User: The target is a bacterial DNA repair protein: MAYNIDKKLKELQFERKQVLQHLMQLDESIRTLKQAIRLLQEERDIIEHNTSTFTYRRKYKLFKGKIRKYIVQIMRETPYKSFTIAEITRCIFDIEENTDKPSDKHLDSVRKQLNEFHKRGWVTRTELKRGEVYWQWKI

The starting antibody Fv, with heavy (HC) and light (LC) chains each numbered sequentially, is: VH: QVQLVQSGAEVKKPGSSVKVSCKASGGSLSTYSIHWVRQAPGQGLEWIGRIIAFLGITNYNQKFKGRATITADKSTSTAYMELSSLRSEDTAVYYCARLSATYGSYFAYWGQGTLVTVSS VL: QIQLTQSPSSLSASVGDRVTITCSASSSVKYIYWYQQKPGKAPKAWIYYTDELASGVPSRFSGSGSGTDYTLTISSLQPEDFATYYCQQQSGSLRTFGGGTKVEIK

Predicted complex (target, then binder):
């Protein structure tokens, strides 16, 4: 039977489509890693980037601004003060003029950021008794 | 614990200015906003304005905008409220107040109050 | 700006009475805060977030409401409850107080 050129063309078109889909996935991964590297090196202007890249953290937009920036401002202005997560969250709500009751998600968002600062060596974490955890800017 | 200590009572003439101080013990001024509330004799509470000291942000009740000035000195943990062009209806007890550290947007800590009497 | 209207402005009641104080907002608010004030003293935080009692507030007090209409209720009035009660709201940075409700002994 003679060779079917039309079948071969469709096979090549399918392969091309799969390669393009893989390339798109790689581009997305590269973009995500570049933003992760920048975040590790600098803490400013993360909001100015494409919010779709940060959907894991901003799906529900708990805060108007970047809590990372707020926490640094609050803690570095009073470097010898120890804070609870609730105190920091209250300060952010006051800055944002937020009239809502802080939720567990708000508190958890602040906790996650303080844990990240602790991993970087920027803050100390002290537990005085069960459930009383304090955070302080490391000088 | 947080304590707010205000300056003493003042007697003023109409058209003059008064500056009331509010010192926060324990250094809490720089982290939380300080609010000013007044109460005329036999009357209710009236919010004047607030300051977030470390950001330099102030907000005023429109009734007092142009006459009230709220400032802070972080080095002394002291907030100030100055009211100009005083009238007899400005006779009141002036309170400073601070929000709760943990439970939301209500005044958990109050100064002892400063009586300002405006009379000729 | 949002105005809060309290009613009644004053009331006389006997120990053991059920007392209800209302706070009406000129437009919808998310939460109402209540303060108790005795003569010559600064106000004390009493109820926050509409229905949560401040530390040390007796369980005979309760708060309720939503939108524009809020209440403070004392289920069985006690001698120490004779005071003036104020509602307060926040809109942005602005805070406004109701005119107060004086609860007096009959």
């Amino acid at each position: 039977m003679a060779y079917n050129i039309d079948k071969k063309l469709k096979e090549l078109q399918f392969e091309r489509k799969q390669v393009l889909q893989h390339l798109m996935q790689l581009d997305e991964s590269i973009r995500t890693l570049k933003q992760a590297i920048r975040l590790l090196q600098e803490e400013r202007d993360i909001i100015e980037h494409n919010t779709s890249t940060f959907t894991y953290r901003r799906k529900y937009k708990l805060f108007k601004g970047k809590i990372r920036k707020y926490i640094v401002q609050i803690m570095r202005e009073t470097p010898y003060k120890s804070f609870t997560i609730a105190e920091i969250t209250r300060c952010i709500f006051d800055i944002e003029e937020n009239t809502d009751k802080p939720s567990d998600k708000h508190l958890d968002s602040v906790r996650k950021q303080l844990n990240e600062f602790h991993k970087r060596g920027w803050v100390t974490r002290t537990e005085l008794k069960r459930g009383e955890v304090y955070w302080q800017w490391k000088i | 614990q947080v304590q707010l200590v205000q300056s003493g009572a003042e007697v003023k003439k109409p058209g003059s200015s008064v500056k009331v101080s509010c010192k926060a013990s324990g250094g809490s001024l720089s982290t939380y906003s300080i609010h000013w509330v007044r109460q005329a004799p036999g009357q209710g509470l009236e919010w004047i304005g607030r300051i977030i000291a470390f950001l330099g942000i102030t907000n005023y009740n429109q009734k007092f905008k142009g006459r009230a000035t709220i400032t802070a000195d972080k080095s002394t943990s002291t907030a100030y409220m100055e009211l100009s062009s005083l009238r007899s209806e400005d006779t009141a007890v002036y309170y400073c107040a601070r929000l709760s550290a943990t439970y939301g947007s209500y005044f958990a800590y109050w100064g002892q109050g400063t009586l300002v009497t405006v009379s000729s | 700006q949002i105005q809060l209207t309290q009613s009644p402005s004053s009331l006389s009641a006997s120990v053991g009475d059920r007392v209800t104080i209302t706070c009406s907002a000129s437009s919808s608010v998310k939460y109402i805060y209540w303060y108790q004030q005795k003569p010559g003293k600064a106000p004390k935080a009493w109820i926050y977030y509409t229905d949560e009692l401040a530390s040390g507030v007796p369980s005979r007090f309760s708060g309720s409401g939503s939108g524009t209409d809020y209440t403070l209720t004392i289920s069985s009035l006690q001698p120490e409850d004779f005071a003036t009660y104020y509602c307060q709201q926040q809109s942005g940075s602005l805070r406004t107080f109701g005119g107060g409700t004086k609860v007096e002994i009959k």

Expert: Every structure and outcome here is a computed prediction, with no lab measurement behind it.

User: LC Y49 rests against target K101. Should LC Y49R be avoided?

Expert: Yes, predicted binding drops sharply. The variant cannot be placed reliably, so its contacts are unknown. Trading an aromatic ring for a positive charge beside a lysine is plausibly unfavorable. The starting design remains the template.

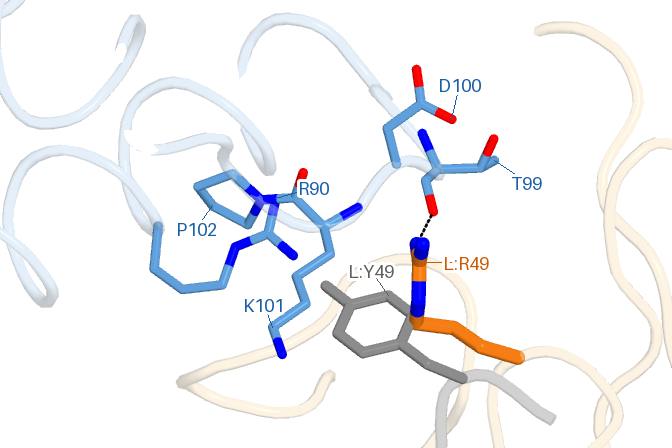
LC Y49R, with the old side chain gray, the new one orange, and target R90, T99, D100, K101 and P102 blue. Each close-up shows one of several predicted models, with close polar atoms joined by dashes; a bond that most other predictions lack is treated as absent in the text.

User: HC S105 only grazes target R90. Would you expect HC S105P to loosen the binder's hold?

Expert: No, the predicted hold tightens greatly. Proline settles against R90, while HC S30 and T31 gain contact with target E77. Its ring may both supply packing surface and stiffen CDR-H3 in a useful shape. This variant becomes the template.

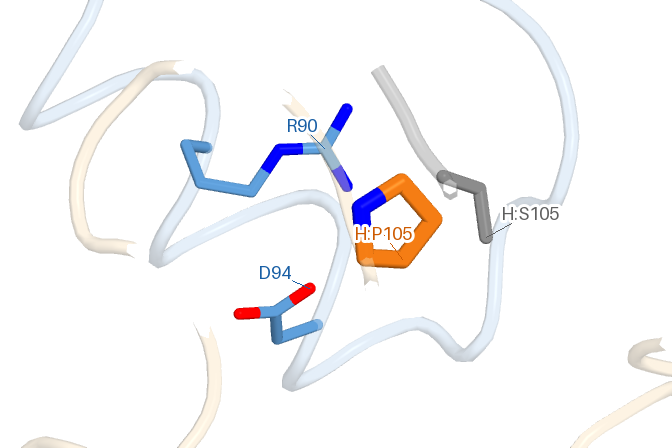
HC S105P with target R90 and D94.

User: HC N59 hydrogen-bonds to target E97, and LC Y49 now hydrogen-bonds to target R90 besides touching K101. So if I introduce HC N59H with LC Y49E, does binding go down?

Expert: Yes, it is predicted to fall steeply, and no dependable binding geometry emerges. Neither mutation is kept, and neither can be blamed alone. Still, both charges tried at LC 49 accompany large losses, suggesting that the tyrosine itself matters.

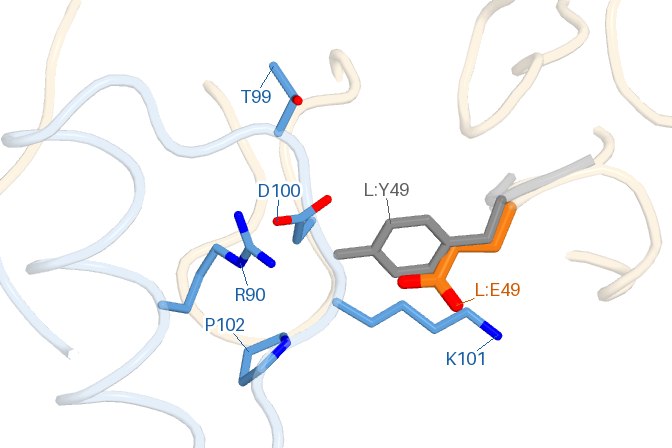
LC Y49E, overlaid on the template's pose, with target R90, T99, D100, K101 and P102.

User: HC T31 touches target E77, and HC A101 brushes target E87 and R90. Describe the predicted binding consequence of HC T31H plus HC A101T.

Expert: None. Histidine meets target I74, K81 and F83 instead of E77, while threonine only skims target A86, E87 and R90. The exchanged contacts may be worth about the same, or the mutations may offset each other. The template stays.

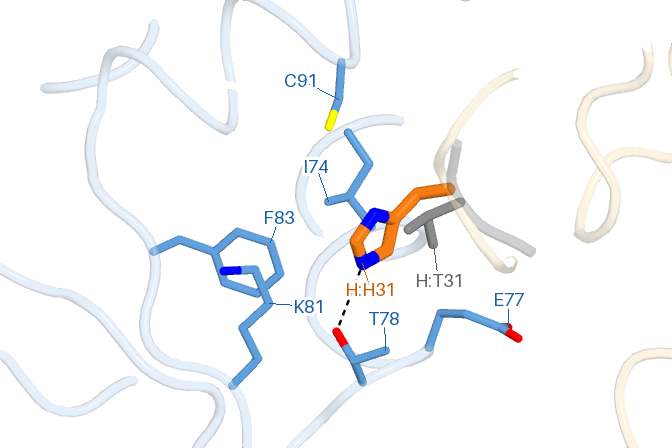
HC T31H with target I74, E77, T78, K81, F83 and C91.

User: LC Y31 lies against target D100 and K101. What is the net effect of altering the template to LC Y31A?

Expert: A large net loss in predicted binding, so tyrosine stays. The modelled complex is too uncertain to read, but alanine's methyl group probably cannot replace a broad ring lying along this target loop.

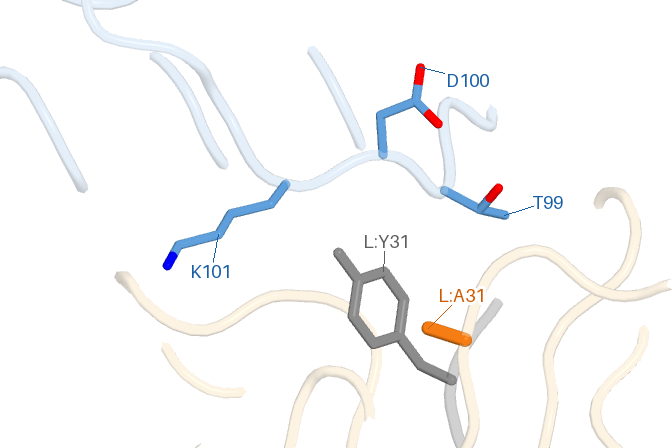
LC Y31A with target T99, D100 and K101.

User: HC Y32 contacts target C91. Would the HC Y32F variant outcompete the template?

Expert: No, it is predicted to lose, and is set aside. Phenylalanine keeps C91 and adds target K81, but HC S30 and T31 lose their grip on target E77, including the serine's hydrogen bond. Removing the hydroxyl may shift CDR-H1.

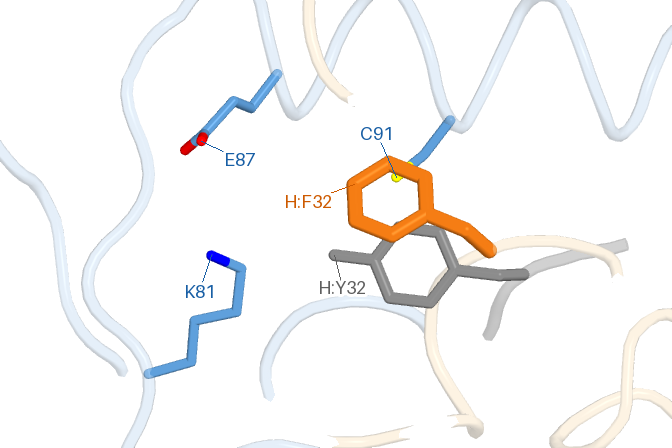
HC Y32F with target K81, E87 and C91.

User: HC I52, in CDR-H2, sits against target D94 and I95. Should HC I52M be avoided?

Expert: Yes, computed binding drops, so isoleucine stays. Methionine touches the same residues, but HC S30 and T31 let go of target E77, with T31 reaching target F83. A flexible chain may brace the neighboring loop less well than a branched one.

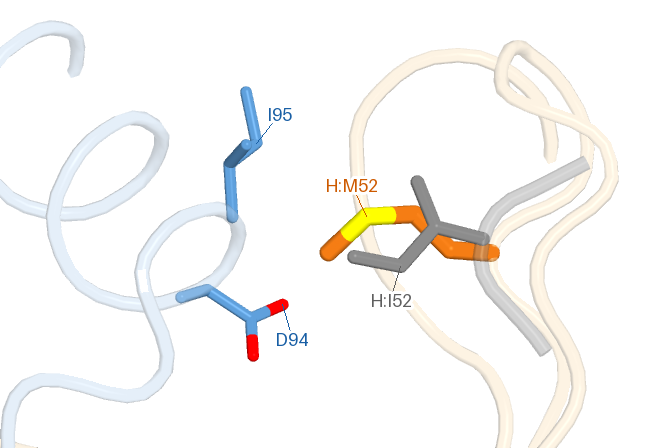
HC I52M with target D94 and I95.

User: Neither HC L29 in CDR-H1 nor HC T58 in CDR-H2 touches the target consistently. Would you expect HC L29F with HC T58I to loosen the hold?

Expert: No, the modelled hold tightens, and both enter the template. Neither new residue makes lasting target contact, so contacts do not explain the gain. Better internal support for the loops is possible, but this trial cannot separate the mutations.

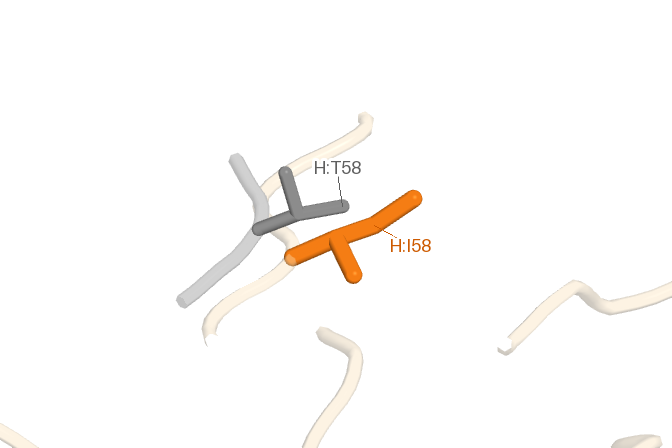
HC T58I, with no target residue near enough to show.

User: HC G104 makes only glancing contact with target R90. So if I introduce HC G104W, does binding go down?

Expert: Yes, predicted binding drops, and glycine is retained. Tryptophan also hardly reaches R90. Hydrogen bonds appear from HC S33 to target D94 and from LC S93 to target E97, so the contacts leave the loss unexplained. CDR-H3 may need glycine's small size or backbone freedom.

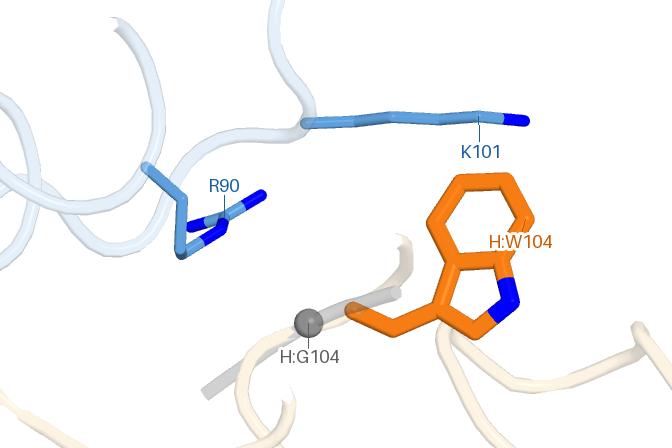
HC G104W with target R90 and K101.

User: In the current template, HC T31 touches target I74 and E77. Describe the predicted binding consequence of HC T31I.

Expert: Improvement. Isoleucine keeps those contacts and extends to target T78 and F83, while HC L99 comes against target D94. A branched nonpolar side chain seems to suit this partly hydrophobic patch. Histidine, in its paired trial, also reached F83 but gave up E77. HC T31I joins the template.

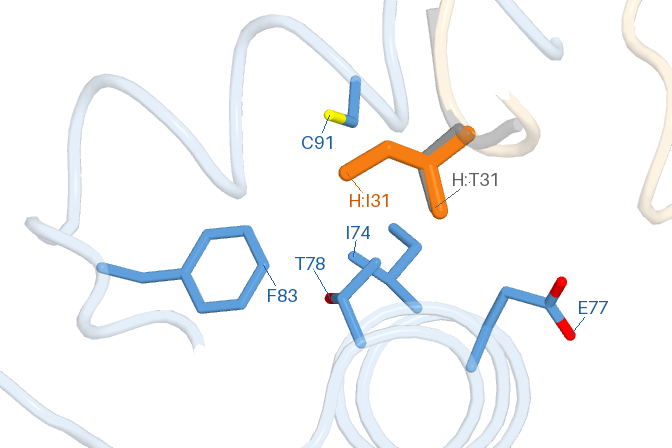
HC T31I with target I74, E77, T78, F83 and C91.

User: LC S93 touches target E97 and hydrogen-bonds to it. What is the net effect of LC S93A?

Expert: Essentially no net effect on predicted binding. Alanine keeps the contact without the hydrogen bond, which may add little because water competes for such bonds. The template keeps serine.

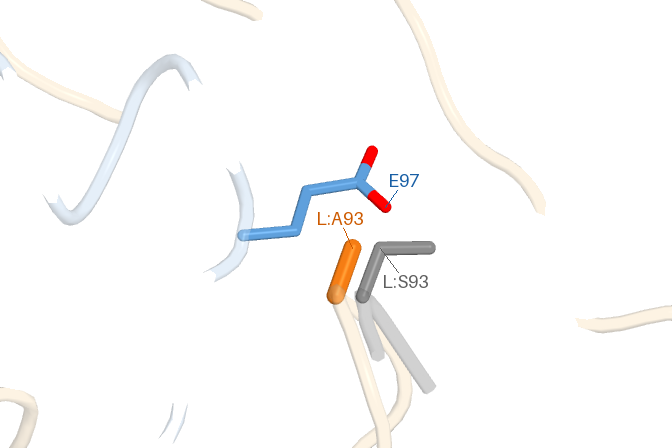
LC S93A with target E97.

User: HC F54 nestles among target Q73, I74, E77 and I95. Would the HC F54K variant outcompete the template?

Expert: No, it is predicted to lose by a wide margin. Lysine forms a salt bridge with E77 but abandons the rest of that patch. HC L55 picks up target Q73, while HC S30 and I31 lose E77. A charge pair apparently cannot replace the ring's hydrophobic packing, so phenylalanine stays.

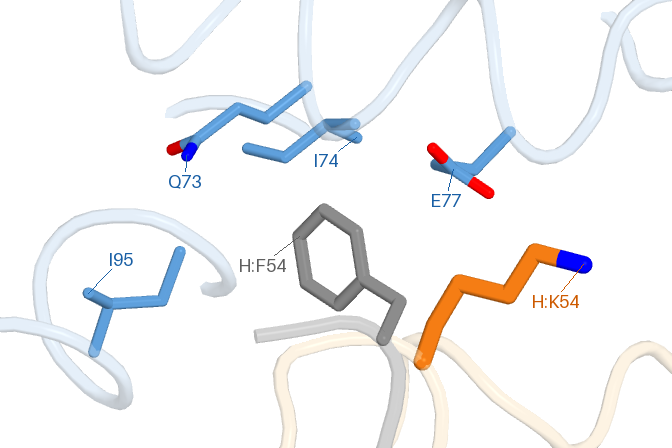
HC F54K with target Q73, I74, E77 and I95.

User: HC S100 lightly brushes target R90 and D94. Should HC S100N be avoided?

Expert: Not necessarily; it is predicted to be about neutral. Asparagine grazes only R90, and HC T102 loses contact with target E87. These CDR-H3 contacts may contribute little. The template is unchanged.

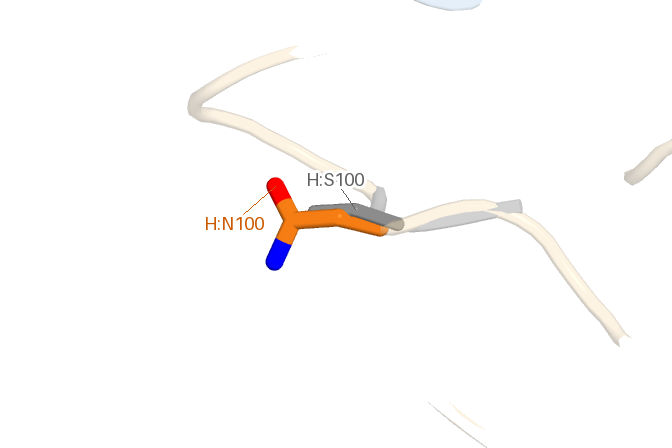
HC S100N, with no target residue close enough to draw.

User: HC L55 leans on target I95. Would you expect HC L55R to loosen the hold?

Expert: No, the predicted hold is about the same. Arginine keeps I95, reaches target Y70 and hydrogen-bonds to target Q73. HC I52 gains target D94 and HC I57 gains I95, while HC L99 loses D94. Arginine's hydrocarbon stem may stand in for leucine, with the cost of ordering it cancelling any gain. Leucine stays.

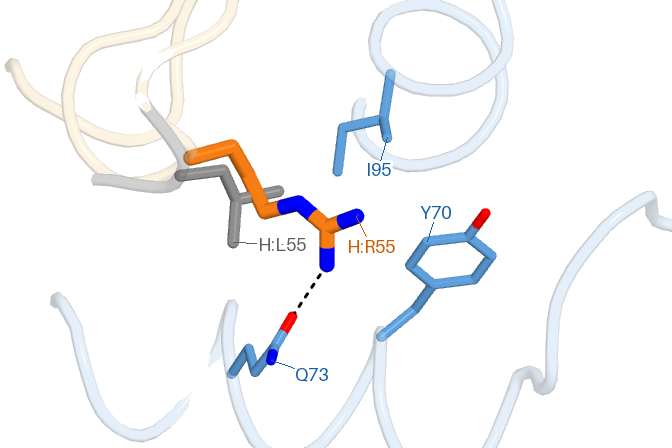
HC L55R with target Y70, Q73 and I95.

User: Which design ranks highest overall?

Expert: The one carrying HC L29F, T31I, T58I and S105P, which is predicted to bind far better than the start: VH: QVQLVQSGAEVKKPGSSVKVSCKASGGSFSIYSIHWVRQAPGQGLEWIGRIIAFLGIINYNQKFKGRATITADKSTSTAYMELSSLRSEDTAVYYCARLSATYGPYFAYWGQGTLVTVSS VL: QIQLTQSPSSLSASVGDRVTITCSASSSVKYIYWYQQKPGKAPKAWIYYTDELASGVPSRFSGSGSGTDYTLTISSLQPEDFATYYCQQQSGSLRTFGGGTKVEIK

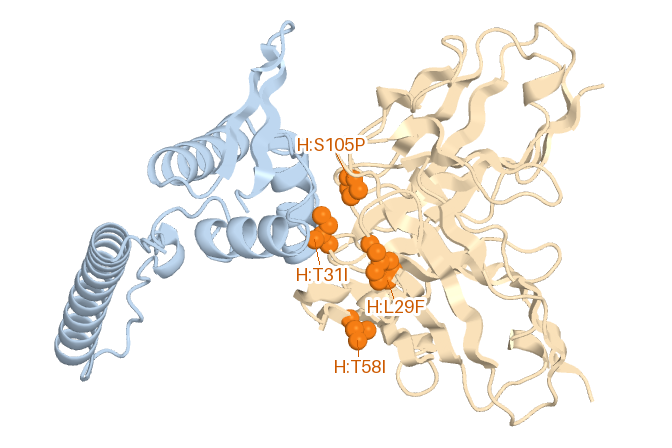
The whole final complex, with the target pale blue, the binder pale orange, and side chains that differ from the start as orange spheres.

User: What does this target want from a binder?

Expert: The predictions favor nonpolar packing on its helices: an aromatic ring at HC 54 against target I74 and I95, isoleucine at HC 31 and HC 52, and proline at HC 105 against target R90. On the target loop around D100 and K101, they favor tyrosines at LC 31 and LC 49. HC F29 and I58 help as a pair without steady target contact.

Modelled salt bridges surround this packing, joining HC R50 to target E97, HC K74 to target E77, LC K30 to target D100 and LC E52 to target K101, though no trial tests them directly.

The predictions disfavor a charge in place of HC F54 or LC Y49, trimming LC Y31, and bulk at HC G104. Even conservative changes at HC Y32 and I52 fare worse, perhaps because they draw CDR-H1 away from target E77. HC 55, HC 100 and LC 93 tolerate the substitutions tried, and extra polar contacts alone do not guarantee better predicted binding.